User: The target is the nitrogen-fixing NifU domain-containing protein from Porphyromonas.

Target sequence: MTDLSSRVDEITTIISSYVRPQLQAHGGDIALLRVAGEQVFVKVSGSCQACPSLSSTIREVVQETLRGELGLPTLMVTVDDSVSDELIAEALRIIRK

Starting antibody Fv, numbered sequentially along each chain: VH: EVQLVESGGGLVQPGGSLRLSCAASGYINGYSMMHWVRQAPGKGLEWIGGIQPKFETTIFSPKFKGRFTISADTSKNTAYLQMNSLRAEDTAVYYCARDSFRRKSAYWGQGTLVTVSS VL: DIQMTQSPSSLSASVGDRVTITCRASSSESVFLLHWYQQKPGKAPKLLIYSNTSKTSGVPSRFSGSRSGTDFTLTISSLQPEDFATYYCQQITDLWTFGQGTKVEIK

Computed backbone of the complex, before any changes:
């Protein structure tokens, strides 16, 4: 079992340089939350988390990009796509207008 | 061993278009990025953008978005840079490049010269 | 957009001198991984230092990289005649940005 804690800077870099720009082009964003063992946890925010063509493949894109760049075929990515309290509040404000 | 070879450079008039190719040989992870970098004569290195060939996802330096597009053909292990509305300021050697976190290495082609002149 | 300010733009030094080249990032929160390249005339850039400090295969021990805050440094501890080249830093943390380069001339 490979421990990824020493590679957090590389993982952050791959996400921010290889993945994040694509999400930002569609009104979304991605950030590293944490690393534990061979698992990488990311948060996807903005409109892209509800986009069917991106949401179904975001985990795969991030996971396969990291596996390839780090040479770790067993690396696993978990996407936390919980709606933030700020997004809920903004949506309610728009609806009530 | 990974090798990158650019082609398609040449002389073109202002306002013209040109497509550069970057052919790769050896093992290339399709999820890894392939980047375009240019260097005007006597000037520094300037990142243009890149593509992840598997999903054809592209990123650009803000300076180059609009006139240039990047694409790939995974069946040929080739990335492309389409340059439109060329100006004299686009005269440069164009490189394709990638780094590898896994191998702690970088791979650059030899470059291809684009000259924009009337 | 991240900016890398590289200094000096050029320098002249004698064989055996210690040479220091610095790249400063516009924000430390946005840049924490940086590469150093050597480029000789007519050639593509050659990677010297991967990820701030890691020398790539075949790079002489006289080359070293370090980081302090937003400042990234390439040091050549004892300059040799073959070190005549232009050196570039490249931040890779958020997209790619190159410093403007440092031309090293041997007296």
């Amino acid at each position: 079992m490979t421990d990824l804690s020493s590679r957090v800077d590389e993982i952050t870099t791959i996400i921010s340089s290889y993945v994040r720009p694509q999400l930002q082009a569609h009104g979304g964003d991605i950030a590293l939350l944490r690393v534990a063992g061979e698992q990488v946890f990311v948060k996807v925010s903005g409109s892209c988390q509800a986009c069917p063509s991106l949401s179904s493949t975001i985990r795969e894109v991030v996971q396969e990009t990291l596996r390839g760049e780090l040479g770790l075929p067993t690396l696993m990515v978990t996407v936390d796509d919980s709606v933030s309290d700020e997004l809920i509040a903004e949506a309610l404000r728009i609806i009530r207008k | 061993e990974v090798q990158l070879v650019e082609s398609g450079g040449g002389l073109v008039q202002p306002g013209g278009s040109l497509r550069l190719s970057c052919a790769a040989s050896g093992y290339i992870n399709g999820y890894s990025m392939m980047h375009w970098v240019r260097q005007a004569p006597g000037k520094g290195l300037e990142w243009i953008g890149g593509i992840q060939p598997k999903f054809e996802t592209t990123i650009f330096s803000p300076k180059f978005k609009g006139r240039f597009t990047i694409s790939a053909d995974t069946s040929k292990n080739t990335a492309y840079l389409q340059m439109n509305s060329l100006r004299a300021e686009d005269t440069a050697v164009y490189y394709c490049a990638r780094d590898s976190f896994r191998r702690k290495s970088a791979y650059w082609g030899q470059g291809t010269l684009v000259t924009v002149s009337s | 957009d991240i900016q890398m300010t590289q200094s000096p733009s050029s320098l002249s030094a004698s064989v055996g001198d210690r040479v220091t080249i610095t790249c400063r990032a516009s924000s430390s929160e946005s840049v924490f991984l940086l590469h150093w390249y050597q480029q000789k005339p007519g050639k593509a850039p050659k990677l010297l230092i991967y990820s701030n400090t890691s020398k790539t295969s075949g790079v002489p021990s006289r080359f070293s990289g370090s980081r302090s805050g937003t400042d990234f440094t390439l040091t050549i501890s004892s300059l040799q005649p073959e070190d005549f080249a232009t050196y570039y830093c490249q931040q890779i943390t958020d997209l790619w940005t190159f410093g403007q380069g440092t031309k090293v001339e041997i007296k």

Reply: Every structure and outcome here is a computer prediction, with nothing measured experimentally.

User: What do heavy R102K, light V31S and light T93Y do?

Reply: They are expected to help, and this mutant becomes the running best. Light S31 hydrogen-bonds to target D9 and packs against D9 and T12, where valine had no steady contact, although light F32 loses that packing. Light Y93 keeps its backbone bonds to target S16 and S17 and adds packing on S16. Heavy K102 retains arginine's backbone bond to target E69. The new light-chain contacts may explain the gain.

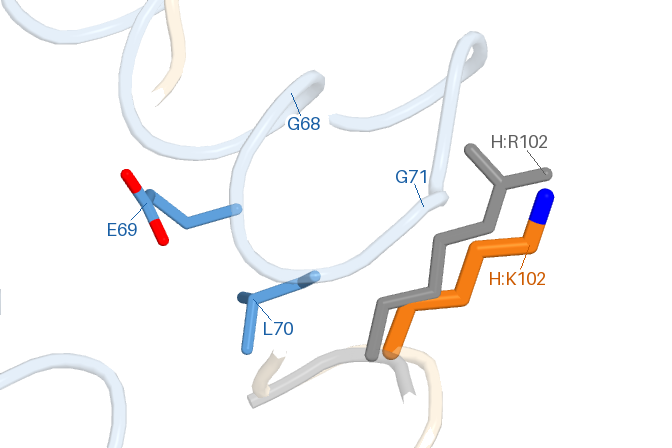
Heavy R102K beside target E69, L70 and G71, with the old side chain gray, the new orange and the target blue. Dashes in these pictures mark polar contacts in a single prediction; the text goes by what most predictions agree on, which may be fewer bonds.

User: On that background, what about heavy M33W, heavy D99F and light I92V?

Reply: They are expected to make little difference and are not kept. Heavy W33 contacts target Y18 and E69 as methionine did, heavy F99 stays marginal, and light V92 preserves contact with target T13 and S17.

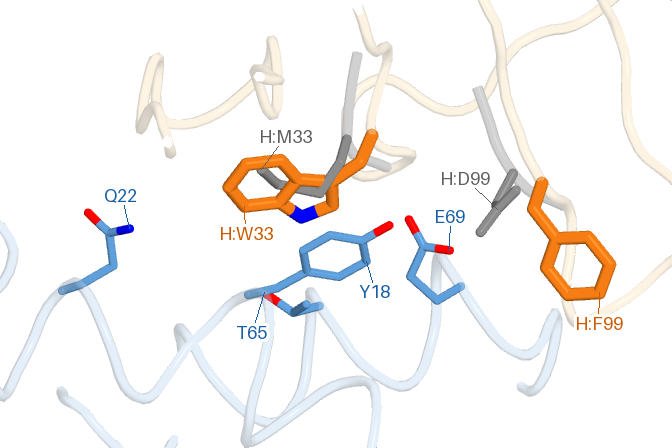
Heavy M33W and D99F near target Y18 and E69.

User: And light L33H, Y50L and L95M?

Reply: These are expected to hurt. Light H33 hydrogen-bonds to target T13 but gives up leucine's packing on D9 and E10. Light L50 lacks a hydroxyl and loses tyrosine's bond to target E10, while light M95 leaves target S17 as the pose shifts.

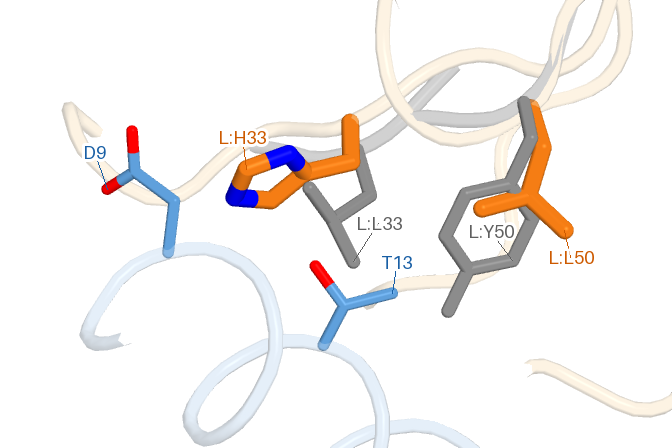
Overlay of light L33H and Y50L with target D9 and T13.

User: How do heavy T58I, heavy S100L and light S31D fare?

Reply: They are expected to hurt badly, leaving no reliable binding pose. Both heavy positions had little contact. Light S31D replaces a hydrogen-bond donor to target D9 with a like charge, so repulsion is a plausible cause.

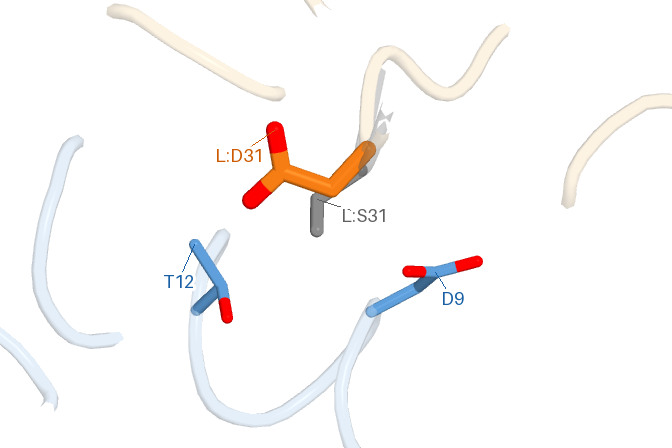
Overlay of light S31D with target D9 and T12.

User: What about heavy Y31L, S32Y and I59E?

Reply: This mutant is expected to hurt greatly, and its placement is uncertain. Heavy Y31 had packed against target E64, and heavy S32 only grazed the target. Heavy I59E puts a charge where isoleucine covered target Y18 and P21, probably a poor match for those rings.

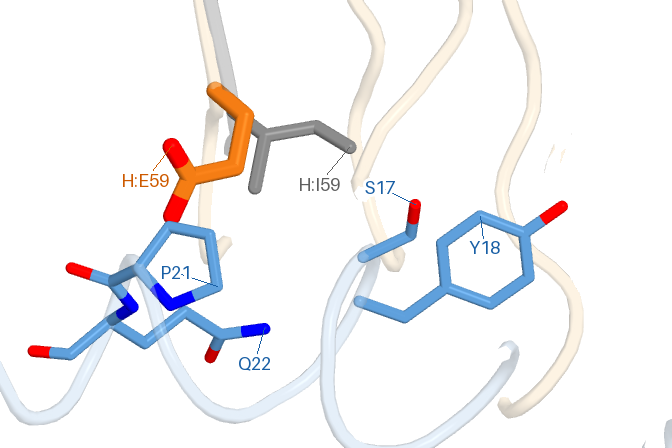
Overlay of heavy I59E with target Y18 and P21.

User: Suppose we take heavy Y31H, heavy I59Y and light D94H.

Reply: That is expected to hurt severely, which the contacts do not explain. Heavy H31 still packs on target E64, while heavy Y59 and light H94 add hydrogen bonds to the backbone of target Y18 and S16, respectively. Heavy F101 does lose target L70.

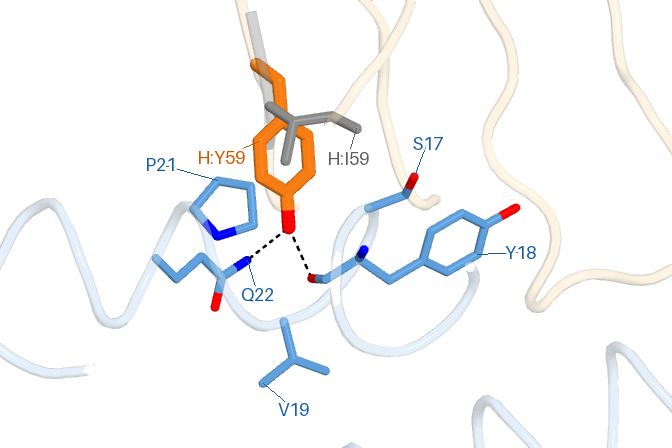
Heavy I59Y beside target Y18, P21 and Q22.

User: What happens with heavy Y31F, heavy F101L and light Y93D?

Reply: They are expected to hurt a great deal, with no dependable pose. Heavy F101, in CDR-H3, had packed among target E10, I14, Y18, E69 and L70, and leucine may be too small to span them. The lost hydroxyl at heavy 31 or new charge at light 93 could also matter.

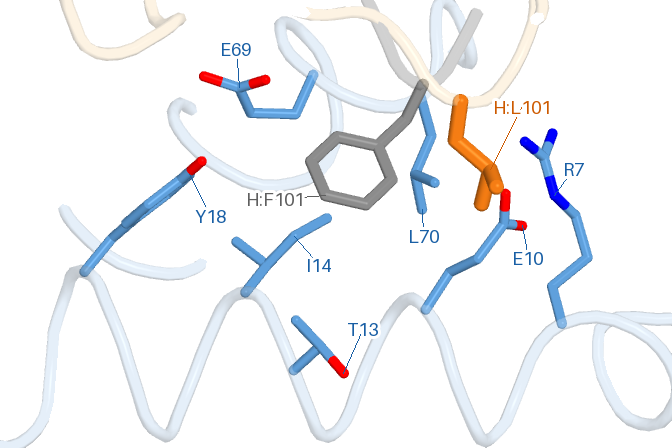
Overlay of heavy F101L with target I14, Y18 and L70.

User: And heavy K102S with light S31N and W96M?

Reply: The combination is expected to hurt. Heavy S102 keeps the backbone bond to target E69 but, being short, loses packing on L70 and G71. Light N31 drops serine's contacts with target D9 and T12. Light 96 remains peripheral.

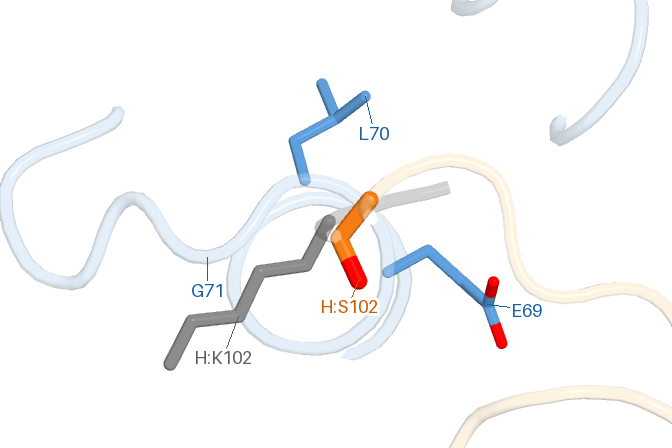
Heavy K102S beside target E69, L70 and G71.

User: How about heavy Y31H, heavy H35I and light L33R?

Reply: This set is expected to hurt, even though light R33 forms a salt bridge with target D9. The pose shifts, heavy I35 loses histidine's packing on target Y18, and heavy H31 trades target E64 for T65. One favorable charge pair apparently cannot compensate.

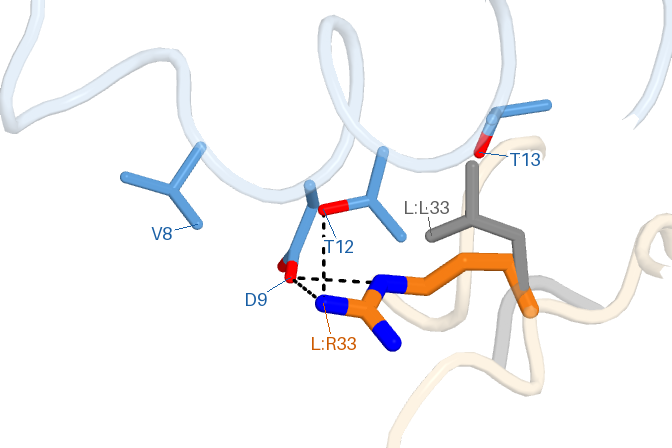
Overlay of light L33R with target D9 and T12.

User: What of heavy S32K, heavy F101P and light S31Y?

Reply: They are expected to hurt heavily, and no convincing pose emerges. Proline removes the heavy F101 ring and constrains the loop, while tyrosine may crowd the spot where light S31 met target D9. Any role of heavy K32 is unclear.

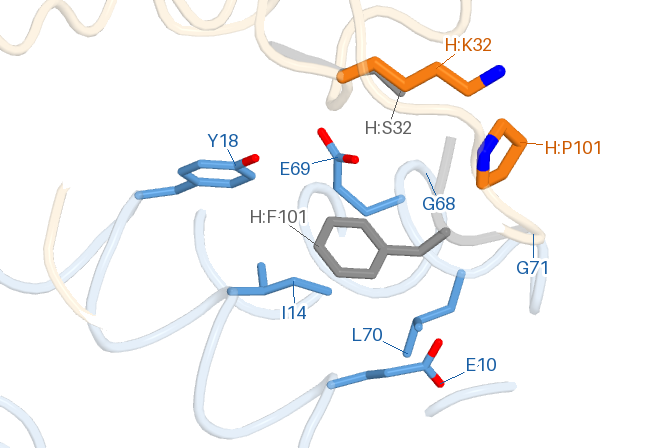
Overlay of heavy F101P and S32K with target I14, Y18 and E69.

User: What do heavy N29F, Y31N and M33W give?

Reply: A mutant that is expected to hurt. In a shifted pose, heavy W33 packs across target Y18, P21 and Q22, but heavy N31 loses tyrosine's contact with target E64, and heavy F29 finds no steady partner.

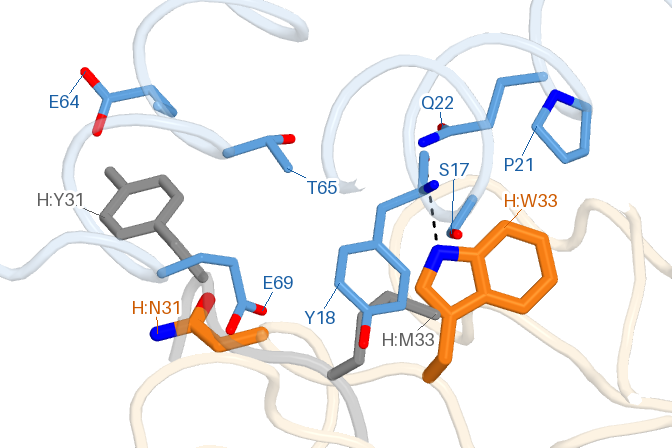
Heavy M33W and Y31N near target Y18, P21, Q22 and E64.

User: And heavy S32Y, heavy F55L and light I92V?

Reply: These are expected to hurt considerably. Heavy Y32 hydrogen-bonds to target E69, and heavy L55 keeps target V61 but leaves E64. Light V92 slips off target T13. The binder repositions, and heavy M33 and H35 both lose target Y18, perhaps the costlier change.

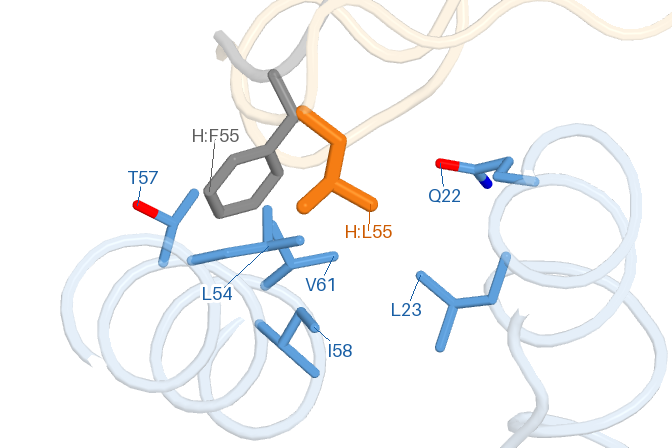
Overlay of heavy F55L with target Q22, I58 and V61.

User: What about light L33E, D94T and L95Y?

Reply: They are expected to hurt sharply, with no trustworthy pose. Light L33 had packed on target D9, E10 and T13, so glutamate there probably meets repulsion from two acids. The other substitutions alter CDR-L3 beside target S17.

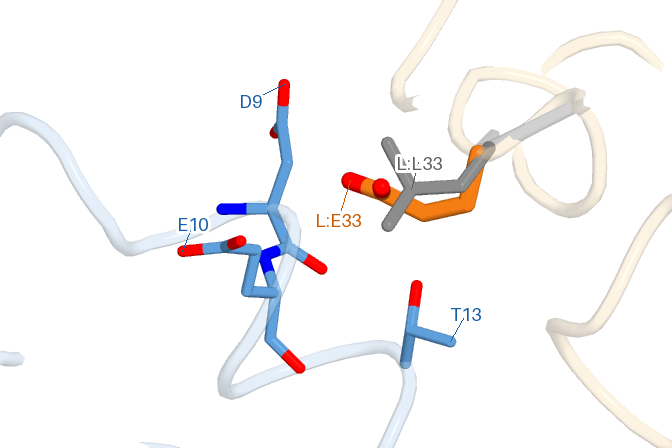
Overlay of light L33E with target D9, E10 and T13.

User: How do heavy I59M, heavy F101L and light D94T compare?

Reply: They are expected to hurt greatly and yield no reliable pose. Every mutant replacing heavy F101 has this result, suggesting that its ring anchors the interface, though none changes it alone.

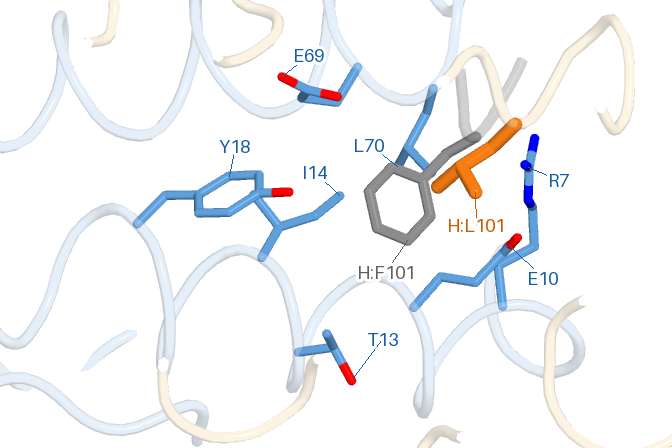
Overlay of heavy F101L with target E10, I14 and Y18.

User: And heavy F55Y, heavy K102R and light L95Y?

Reply: Together they are expected to hurt. Heavy Y55 trades target E64 for Q22, heavy R102 keeps its bond to target E69 but loses L70, and light Y95 gives up the backbone bond to target S17.

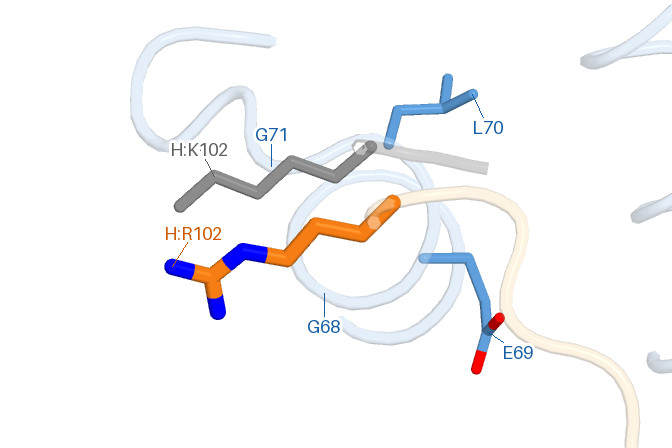
Heavy K102R beside target E69, L70 and G71.

User: What happens with heavy M33W, light I92V and light L95G?

Reply: They are expected to help, and all three enter the running best. The pose shifts, with heavy W33 hydrogen-bonding to the backbone of target Y18 and covering Y18, P21 and Q22. Heavy Y31 gains target V61 and T65, while light V92 and G95 lose their backbone bonds to target S17. Tryptophan brought no improvement in other combinations, so context matters; glycine may give the binder room to settle.

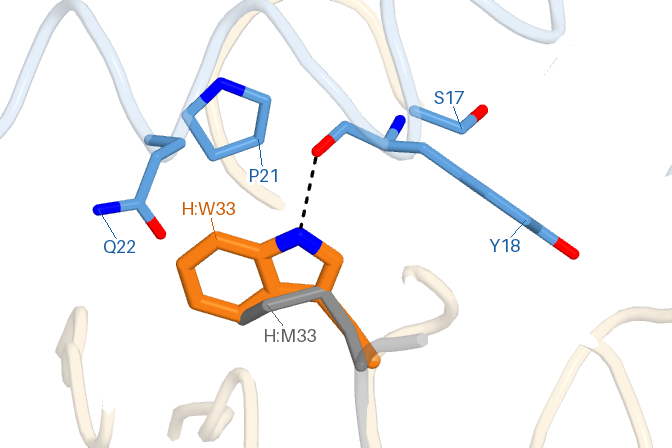
Overlay of heavy M33W with target Y18, P21 and Q22.

User: From there, what about heavy Q52L, heavy T57N and light W96F?

Reply: They are expected to hurt badly. Heavy L52 is marginal, heavy N57 keeps threonine's bond to target Q22, and light F96 gains target S17 and Y18. However, the pose moves, pulling heavy N29 off target E69 and heavy Y31 off target V61 and T65.

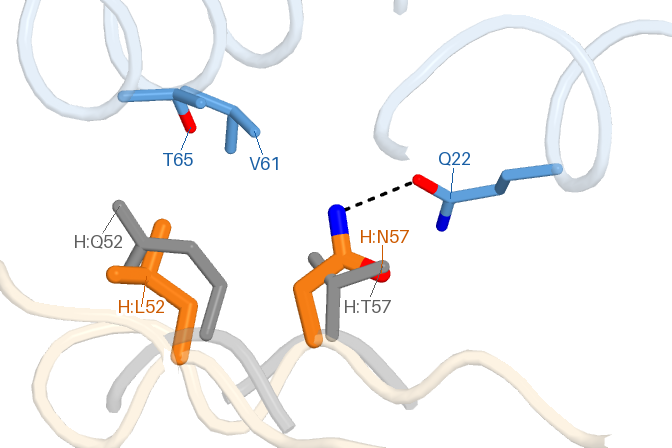
Overlay of heavy T57N and Q52L with target Q22, V61 and T65.

User: And heavy F55L, heavy T57N and light W96F?

Reply: This mutant is also expected to hurt badly. Heavy L55 keeps target V61 but loses Q22 and L54, and heavy N57 no longer hydrogen-bonds to target Q22. Light F96 again reaches target S17 and Y18, and the same heavy N29 and Y31 contacts vanish, so the shared substitutions may displace CDR-H1.

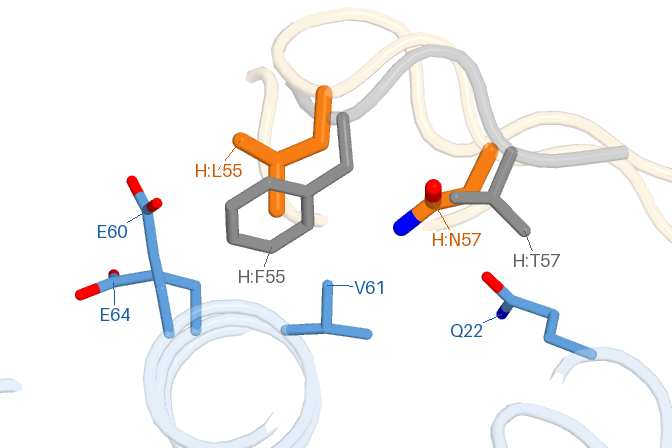
Overlay of heavy F55L and T57N with target Q22 and V61.

User: Which design is best overall, and what does this target want?

Reply: The best carries heavy M33W and R102K with light V31S, I92V, T93Y and L95G. It is predicted to be far better than the start, with moderate confidence in its interface.

Its sequence: VH: EVQLVESGGGLVQPGGSLRLSCAASGYINGYSWMHWVRQAPGKGLEWIGGIQPKFETTIFSPKFKGRFTISADTSKNTAYLQMNSLRAEDTAVYYCARDSFKRKSAYWGQGTLVTVSS VL: DIQMTQSPSSLSASVGDRVTITCRASSSESSFLLHWYQQKPGKAPKLLIYSNTSKTSGVPSRFSGSRSGTDFTLTISSLQPEDFATYYCQQVYDGWTFGQGTKVEIK

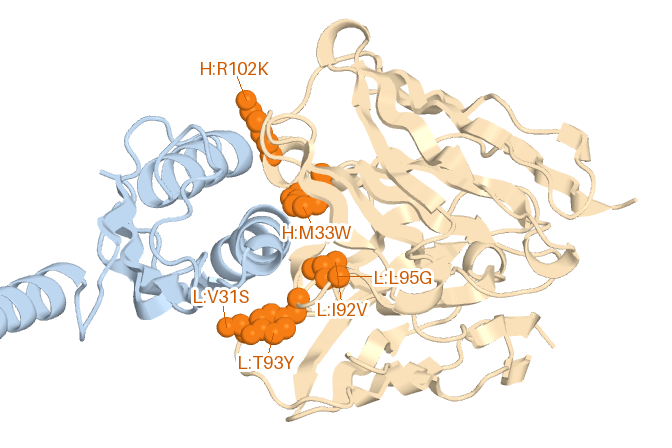
The final complex, with the target pale blue, the binder pale orange and changed side chains as orange spheres.

The predictions favor aromatic side chains against the target's helices: heavy F101 on target T13, I14, Y18 and E69, heavy W33 on target Y18, P21 and Q22, and heavy Y31 and F55 around target V61. Hydrophobic heavy I59 suits target P21, and light 95 can be as small as glycine.

They also favor hydrogen bonds around this packing: heavy N29 and the backbone of heavy K102 to target E69, heavy T57 to target Q22, light Y50 to target E10, and light Y93 to target R20.

They disfavor acids at light 31 and 33 near target D9 and E10, replacing heavy F101, and combining heavy T57N with light W96F. Because the substitutions come in groups, these individual preferences remain inferences.